# Side chains at the interface of a minibinder and guanylate kinase

A lone tryptophan is the most distinctive residue of this site on guanylate kinase from *Rickettsia bellii*, a surface built from helices, strands and loops. The binder is a 71-residue miniprotein with three helices. Every structure and every effect on binding described here is computed, and none has been measured.

Target sequence: MTKNKGLIIILSSPSGAGKSSLAKALLEIDHNLRLSISATTRKPRPNEQDGVNYYFKTKVEFEKLVKQNQFLEHAKIYDNYYGTPKKHVENLLNQGLDVLFDIDWQGARSIKQNAVNAVSIFILPPNLEVLEQRLRNRAADNEEAIQLRMASAQAEISHSNEYDHIITNDDFNDTIQQIHTIILQERKKRN

Starting binder sequence: SMNERRITLFYQLFRALRREGYSELANKYEASFDEQLSELSDPDDINGFLLRFAADLFDAADEAAAEAARQ

Modelled complex:
Amino acid sequence: MTKNKGLIIILSSPSGAGKSSLAKALLEIDHNLRLSISATTRKPRPNEQDGVNYYFKTKVEFEKLVKQNQFLEHAKIYDNYYGTPKKHVENLLNQGLDVLFDIDWQGARSIKQNAVNAVSIFILPPNLEVLEQRLRNRAADNEEAIQLRMASAQAEISHSNEYDHIITNDDFNDTIQQIHTIILQERKKRN
Amino acid sequence: SMNERRITLFYQLFRALRREGYSELANKYEASFDEQLSELSDPDDINGFLLRFAADLFDAADEAAAEAARQ
């Protein structure tokens, strides 16, 4: 018998909202979730491994995969290309596993244009005034850097209304439970 | 303009990263910054680029600082 296909779960948040920690925690508590590993042309950082953090490709390799239609979505972001390998994601979904995407609003928009079974979740900081005060209390950043961080966060937040679900990350454990509840509800809606 | 002020701020941030011992990260991000910025002329495109680049740079800098603190 063929299992129902899994969901694409998109998780987005502004810088400093703790998205990577949330994704890691979700993967630990829900064994039906798998992380989508993107391909990129950027060089790995010292603590990154191929096939773990990204599939690191040369530009030539990446362009070849584009021509072969091997990406569910791809984009140039700054000086590098990023893409979601189609085959791996499709294999996981066909097994009935849900695939978690830890991406920004542009990636989220692109995925939703190309996939019908995507559920998107945006993680807000508590509010901009509290975020700003936390940054000022850290003493490590100058005023102009704080304002740039705040402007960058606000630019991401301005796209939050494009998402299916919006959650405020006030308490880490409460946020995990809220996201997991959404995932369980969306699984139930499919069948 | 705000774009010009932010561009100046990025070069200050790259210099600060070098002073803190993160020259490889600063050199990589500055080269990327210069190349991508040179391709843009529309102020709205520049504004969007600056805000997105800031998110990546700050995340990378925070990650590098967290890594150094564990040593």

Each mutant is made from the best design so far and compared with it, and all replacements are in the binder.

## 1. L9A

L9A trims a leucine in helix 1 to a methyl group. The starting design cannot be placed reliably on the target, so L9 has no contacts to describe. The replacement is predicted to be neutral. Placement stays uncertain, and the leucine is kept.

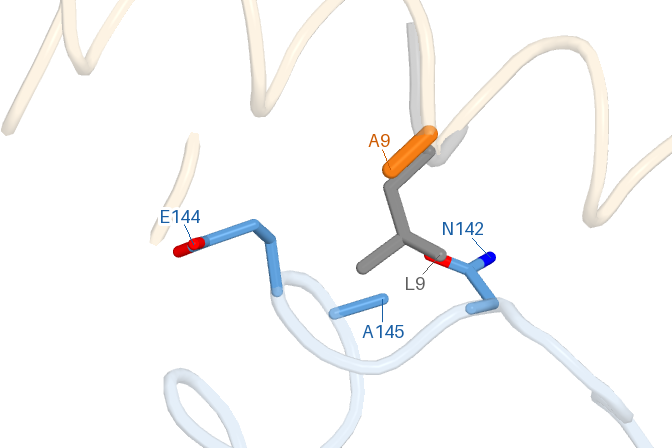
L9A near target N142, E144 and A145, with the old binder laid onto the new pose, the old side chain gray, the new one orange and target residues blue. Dashes in these pictures mark polar contacts in a single prediction; the discussion ignores those that don't recur across predictions.

## 2. R52H

In helix 3, R52H exchanges a long, positive side chain with no assignable partner for a shorter, mostly neutral ring. The mutant ranks about the same. It also lacks a dependable pose, leaving no contacts to interpret, and R52 stays.

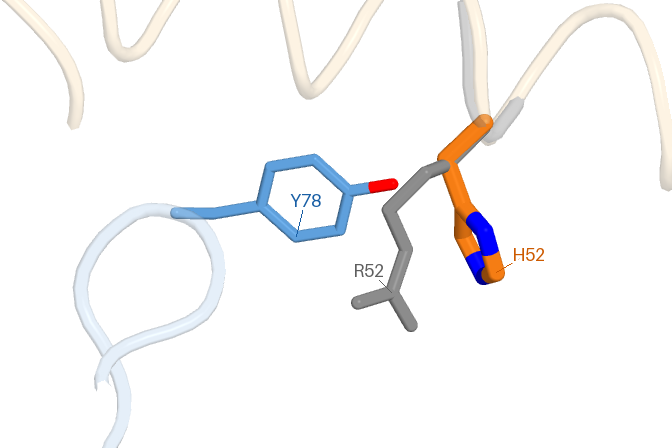
R52H with target Y78, the old binder superposed on the new pose.

## 3. A55S

A55S adds a hydroxyl to a helix 3 alanine whose target neighbors are likewise undefined. Computed binding is essentially unchanged. The binder still has no settled position, and the starting design remains the reference.

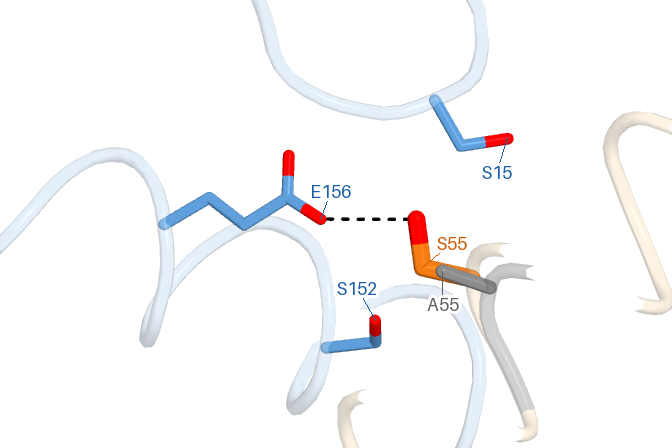
A55S with target S15, S152 and E156.

## 4. K28R

K28R keeps the positive charge of a helix 2 lysine, also without known contacts, but spreads it over a flat guanidinium group. This mutant ranks slightly higher and becomes the best design so far. R28 lies near target R45, a like charge, so the contacts do not explain the small gain.

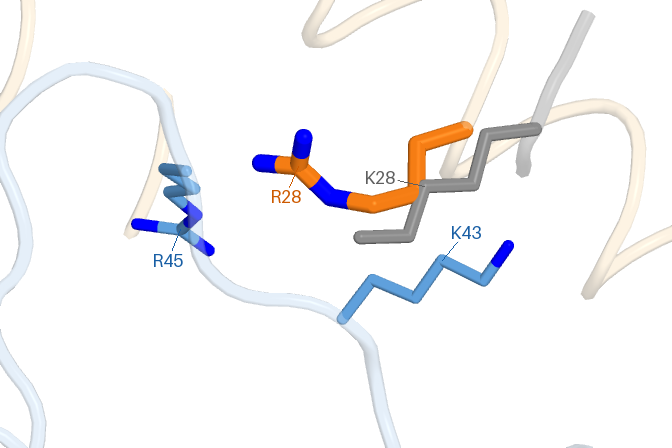
K28R with target K43 and R45.

## 5. E24I + D56M

Two acids become hydrophobic, through E24I in helix 2 and D56M in helix 3. Neither acid touches the target consistently. The pair is predicted to weaken binding and is dropped. The pose becomes uncertain again. Losing negative charge or exposing greasy surface could be responsible, but the two replacements cannot be judged separately.

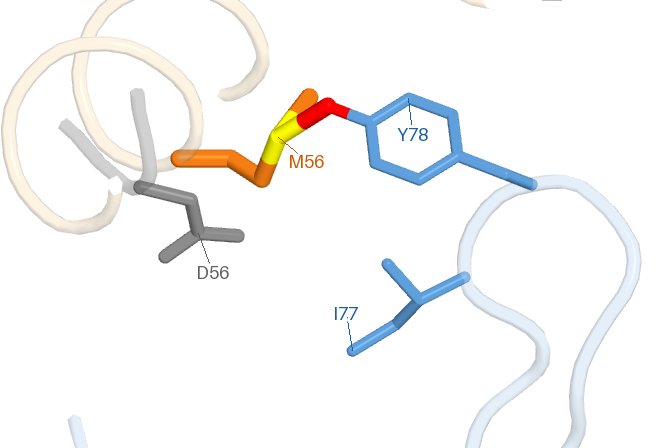
D56M with target I77 and Y78.

## 6. Q36H

Q36H puts an imidazole in place of a helix 2 glutamine that makes no persistent contact with the target. Computed binding goes up, and the replacement is carried forward with K28R.

H36 has no regular partner on the target either, but the binder shifts. In helix 3, L51 now packs against target A155, while R52 lies against target Q106 and hydrogen-bonds to it. The benefit is probably indirect, arising from how the helices sit on the site.

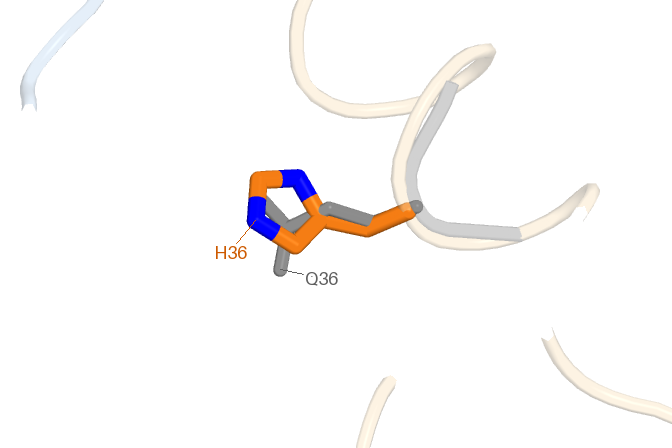
Q36H, with the old binder laid onto the new pose and no target residue near enough to draw.

## 7. A55Q + D59Y

A55Q + D59Y enlarges two residues a turn apart in helix 3. The A55 backbone hydrogen-bonds to target S152, and D59 hydrogen-bonds to target S15. The combination is predicted to be deleterious and is not kept.

Locally, it looks attractive. Q55 retains the backbone bond and adds hydrogen bonds to target S152 and E156, while Y59 bonds to target D102. However, binder L51 loses its packing on target S152 and A155, and binder R52 loses its bond to target Q106. The added bulk may unseat helix 3, at a cost the new polar contacts do not repay.

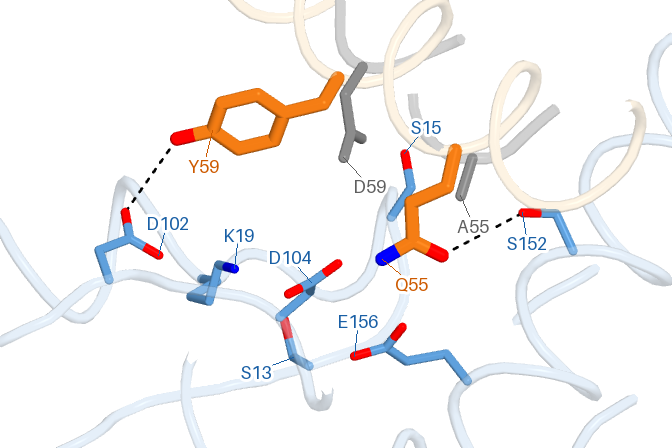
A55Q + D59Y among target S15, D102, S152, E156 and their neighbors.

## 8. D59E

D59E lengthens the acid that hydrogen-bonds to target S15 by one methylene. The ranking hardly moves, so D59 stays. E59 only grazes S15. Elsewhere, binder R5 gains a salt bridge to target E144, while binder L51 and R52 let go of target A155 and Q106, respectively. Such gains and losses plausibly cancel.

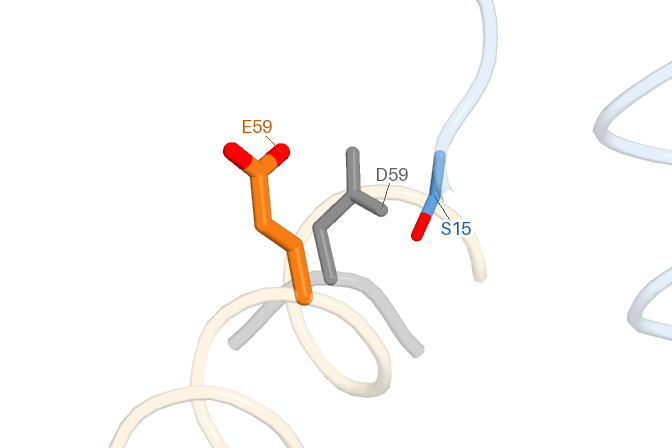
D59E beside target S15.

## 9. R28L + F58D

R28L removes the charge from a helix 2 residue that by now rests against target Y78. F58D puts an acid in place of a helix 3 ring packed against target L148 and R149. Computed binding goes down sharply, and both replacements are discarded.

The binder can no longer be placed with confidence. A short carboxylate is a poor substitute for a phenyl ring beside a leucine, which makes F58D a natural suspect, although losing R28 may also contribute.

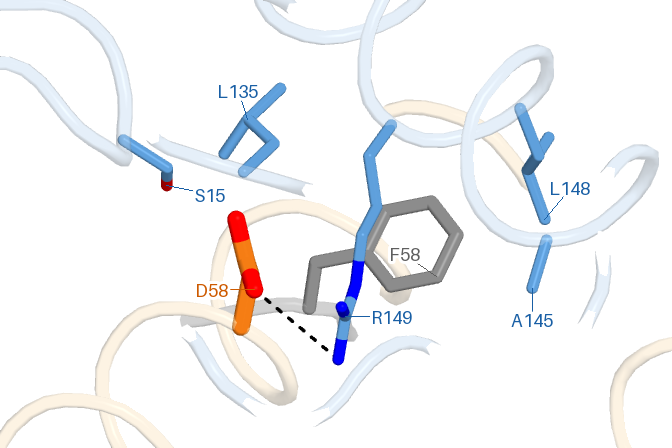
F58D with target S15, L135, A145, L148 and R149.

## 10. L13Y + D62E

L13Y enlarges a helix 1 leucine that only brushes target A145 and L148. D62E extends a helix 3 aspartate that forms salt bridges with target R138 and R149. Together they are predicted to strengthen binding greatly, and the mutant becomes the best design so far.

Y13 packs against target E144, A145 and L148, and E62 keeps the bridge to R149. The pose shifts, bringing binder M2 onto target A155 and moving binder R6 from target L148 to A151 and A155. The ring probably fills space that leucine left open, though the longer acid may share the credit.

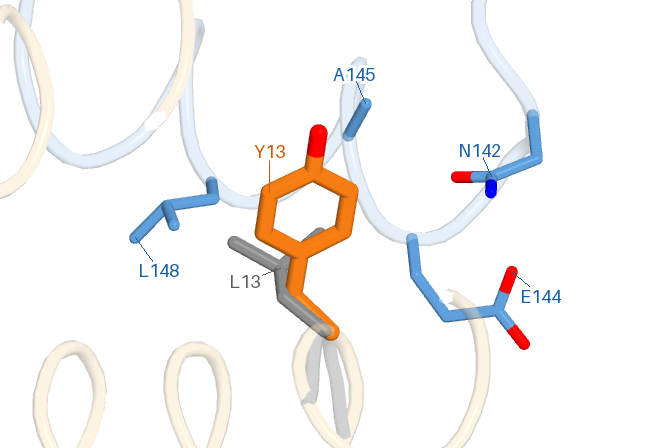
L13Y with target N142, E144, A145 and L148, the old binder superposed on the new pose.

## 11. F10H

F10, in helix 1, packs against target L148, and F10H gives it a smaller, more polar ring. The mutant ranks far lower, so F10 is retained. No reliable pose survives this single replacement, which suggests that nonpolar cover over L148 is central to the interface. The phenylalanine may also help hold the binder's own helices together.

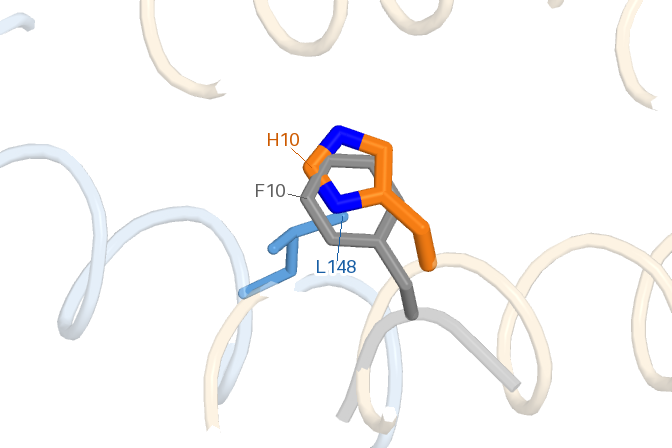
F10H beside target L148.

## 12. R6L

R6L places a leucine in helix 1 where arginine lies against target A151 and A155. The replacement is predicted to be beneficial and is carried forward.

L6 packs against target A151 and S152. Binder R5 gains a hydrogen bond to target Q154 and binder L51 regains target A155, although binder D44 loses its bond to target H159. Alanines offer nothing to a charged group, so a compact hydrophobic side chain probably suits this patch better.

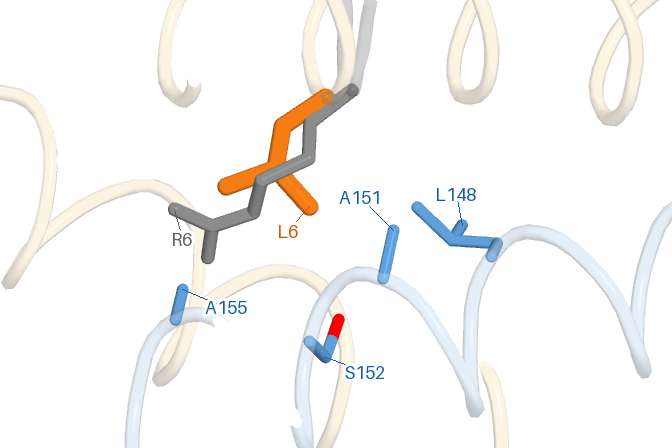
R6L with target L148, A151, S152 and A155.

## 13. Y29F

Y29F removes only the hydroxyl from a helix 2 tyrosine that leans on target Y78. Computed binding goes down, and the tyrosine stays.

F29 still contacts Y78, but other interactions rearrange. Binder D56 trades packing on target I77 for a hydrogen bond to target Y82, and binder E62 loses a salt bridge to target R138 that the best design so far has recovered. The hydroxyl has no evident bonding partner on the target, so its contribution may be indirect.

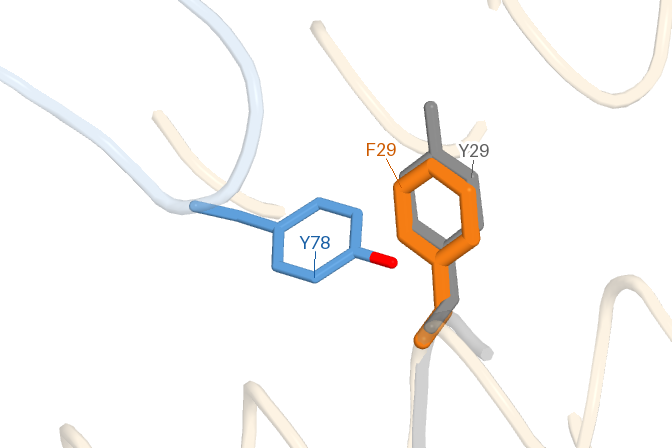
Y29F beside target Y78.

## 14. L6I

L6I moves the branch point of the side chain that touches target A151 and S152. The change is predicted to be neutral, and leucine is kept. I6 contacts only A151, and the bond from binder R5 to target Q154 disappears. Aliphatic character seems to matter more here than exact shape.

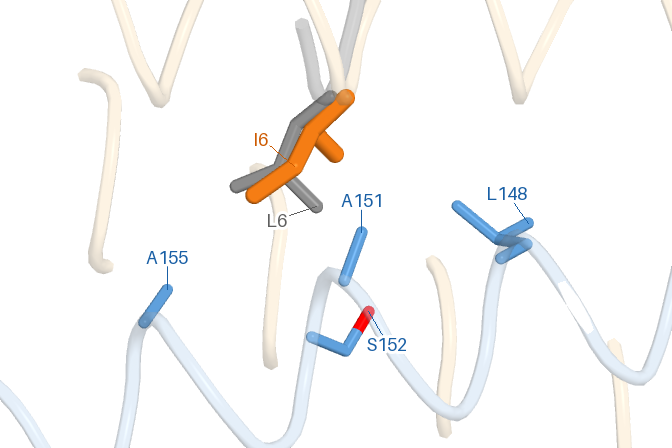
L6I with target L148, A151, S152 and A155.

## 15. Y29I + F58Y

Y29I takes away the ring that meets target Y78, and F58Y adds a hydroxyl to the ring lying against target A145, L148 and R149. The pair is predicted to be strongly deleterious and is set aside.

I29 has no lasting target contact. Y58 hydrogen-bonds to the backbone of L148 and R149 but keeps its packing only on R149, and binder Y13 also comes off L148. Both mutants that make position 58 more polar fare badly, consistent with a need for a plain hydrophobic ring, but each also alters helix 2.

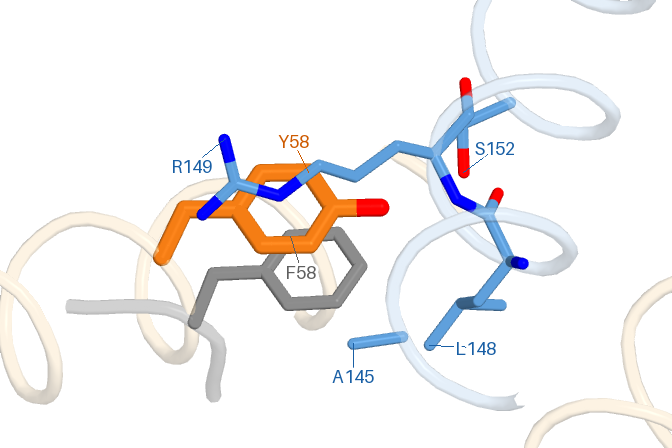
F58Y with target A145, L148, R149 and S152.

## 16. R52L

R52L shortens and neutralizes an arginine that packs against target I77, D104 and Q106, forming a salt bridge with D104 and a hydrogen bond with Q106. The mutant ranks lower, and R52 is kept.

Of those partners, L52 retains only I77, so the loss probably reflects the missing guanidinium. R52H was neutral in the predictions, but it was made in a binder with no settled pose, where these interactions may not have existed to be lost.

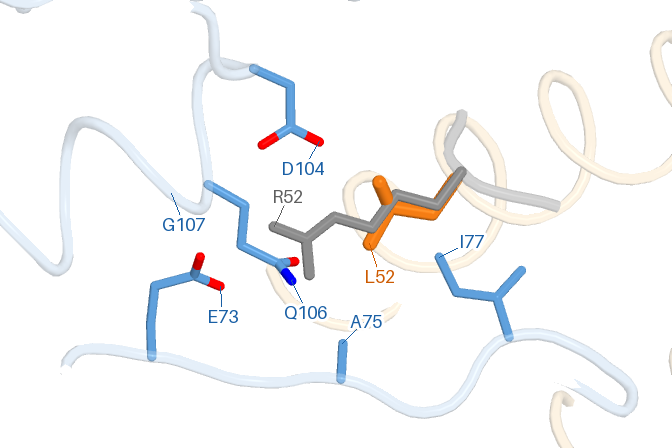
R52L with target I77, D104, Q106 and their neighbors.

## The best design

The best design overall is mutant 12, which carries R6L + L13Y + K28R + Q36H + D62E. It ranks far higher than the start and has a confidently predicted interface.

Final binder sequence: SMNERLITLFYQYFRALRREGYSELANRYEASFDEHLSELSDPDDINGFLLRFAADLFDAAEEAAAEAARQ

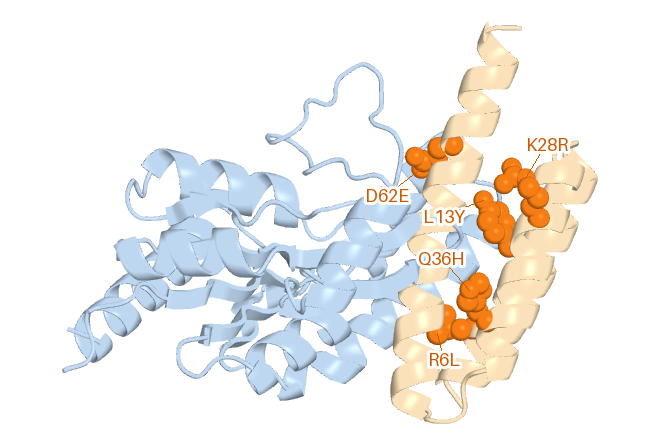
The whole final complex, with the target pale blue, the binder pale orange and the side chains that differ from the start as orange spheres.

## What this target wants from a binder

The predictions favor hydrophobic cover along the target helix that carries A145, L148, A151 and A155. Binder L9, F10, Y13 and F58 gather around L148, with phenylalanine preferred to histidine at position 10. The case for Y13 and F58 rests on paired replacements. Farther along, leucine or isoleucine suits binder position 6, and binder M2 and L51 cover target A155.

Around that core, the favored design matches side chains to their neighbors. Binder R28, Y29 and F53 meet target Y78, with tyrosine preferred to phenylalanine at position 29. Binder R52 engages target D104 and Q106, binder E62 pairs with target R138 and R149, and binder R19 pairs with target E144. The target's tryptophan, W105, is met by binder D44 and N47, which no mutant tests. Histidine is favored over glutamine at binder position 36 despite making no consistent target contact.

The predictions argue against polar replacements facing target L148, stripping the charge from binder R52 once it has partners, and enlarging binder positions 55 and 59 together. They favor preserving the packing along the target helix over adding hydrogen bonds at its expense.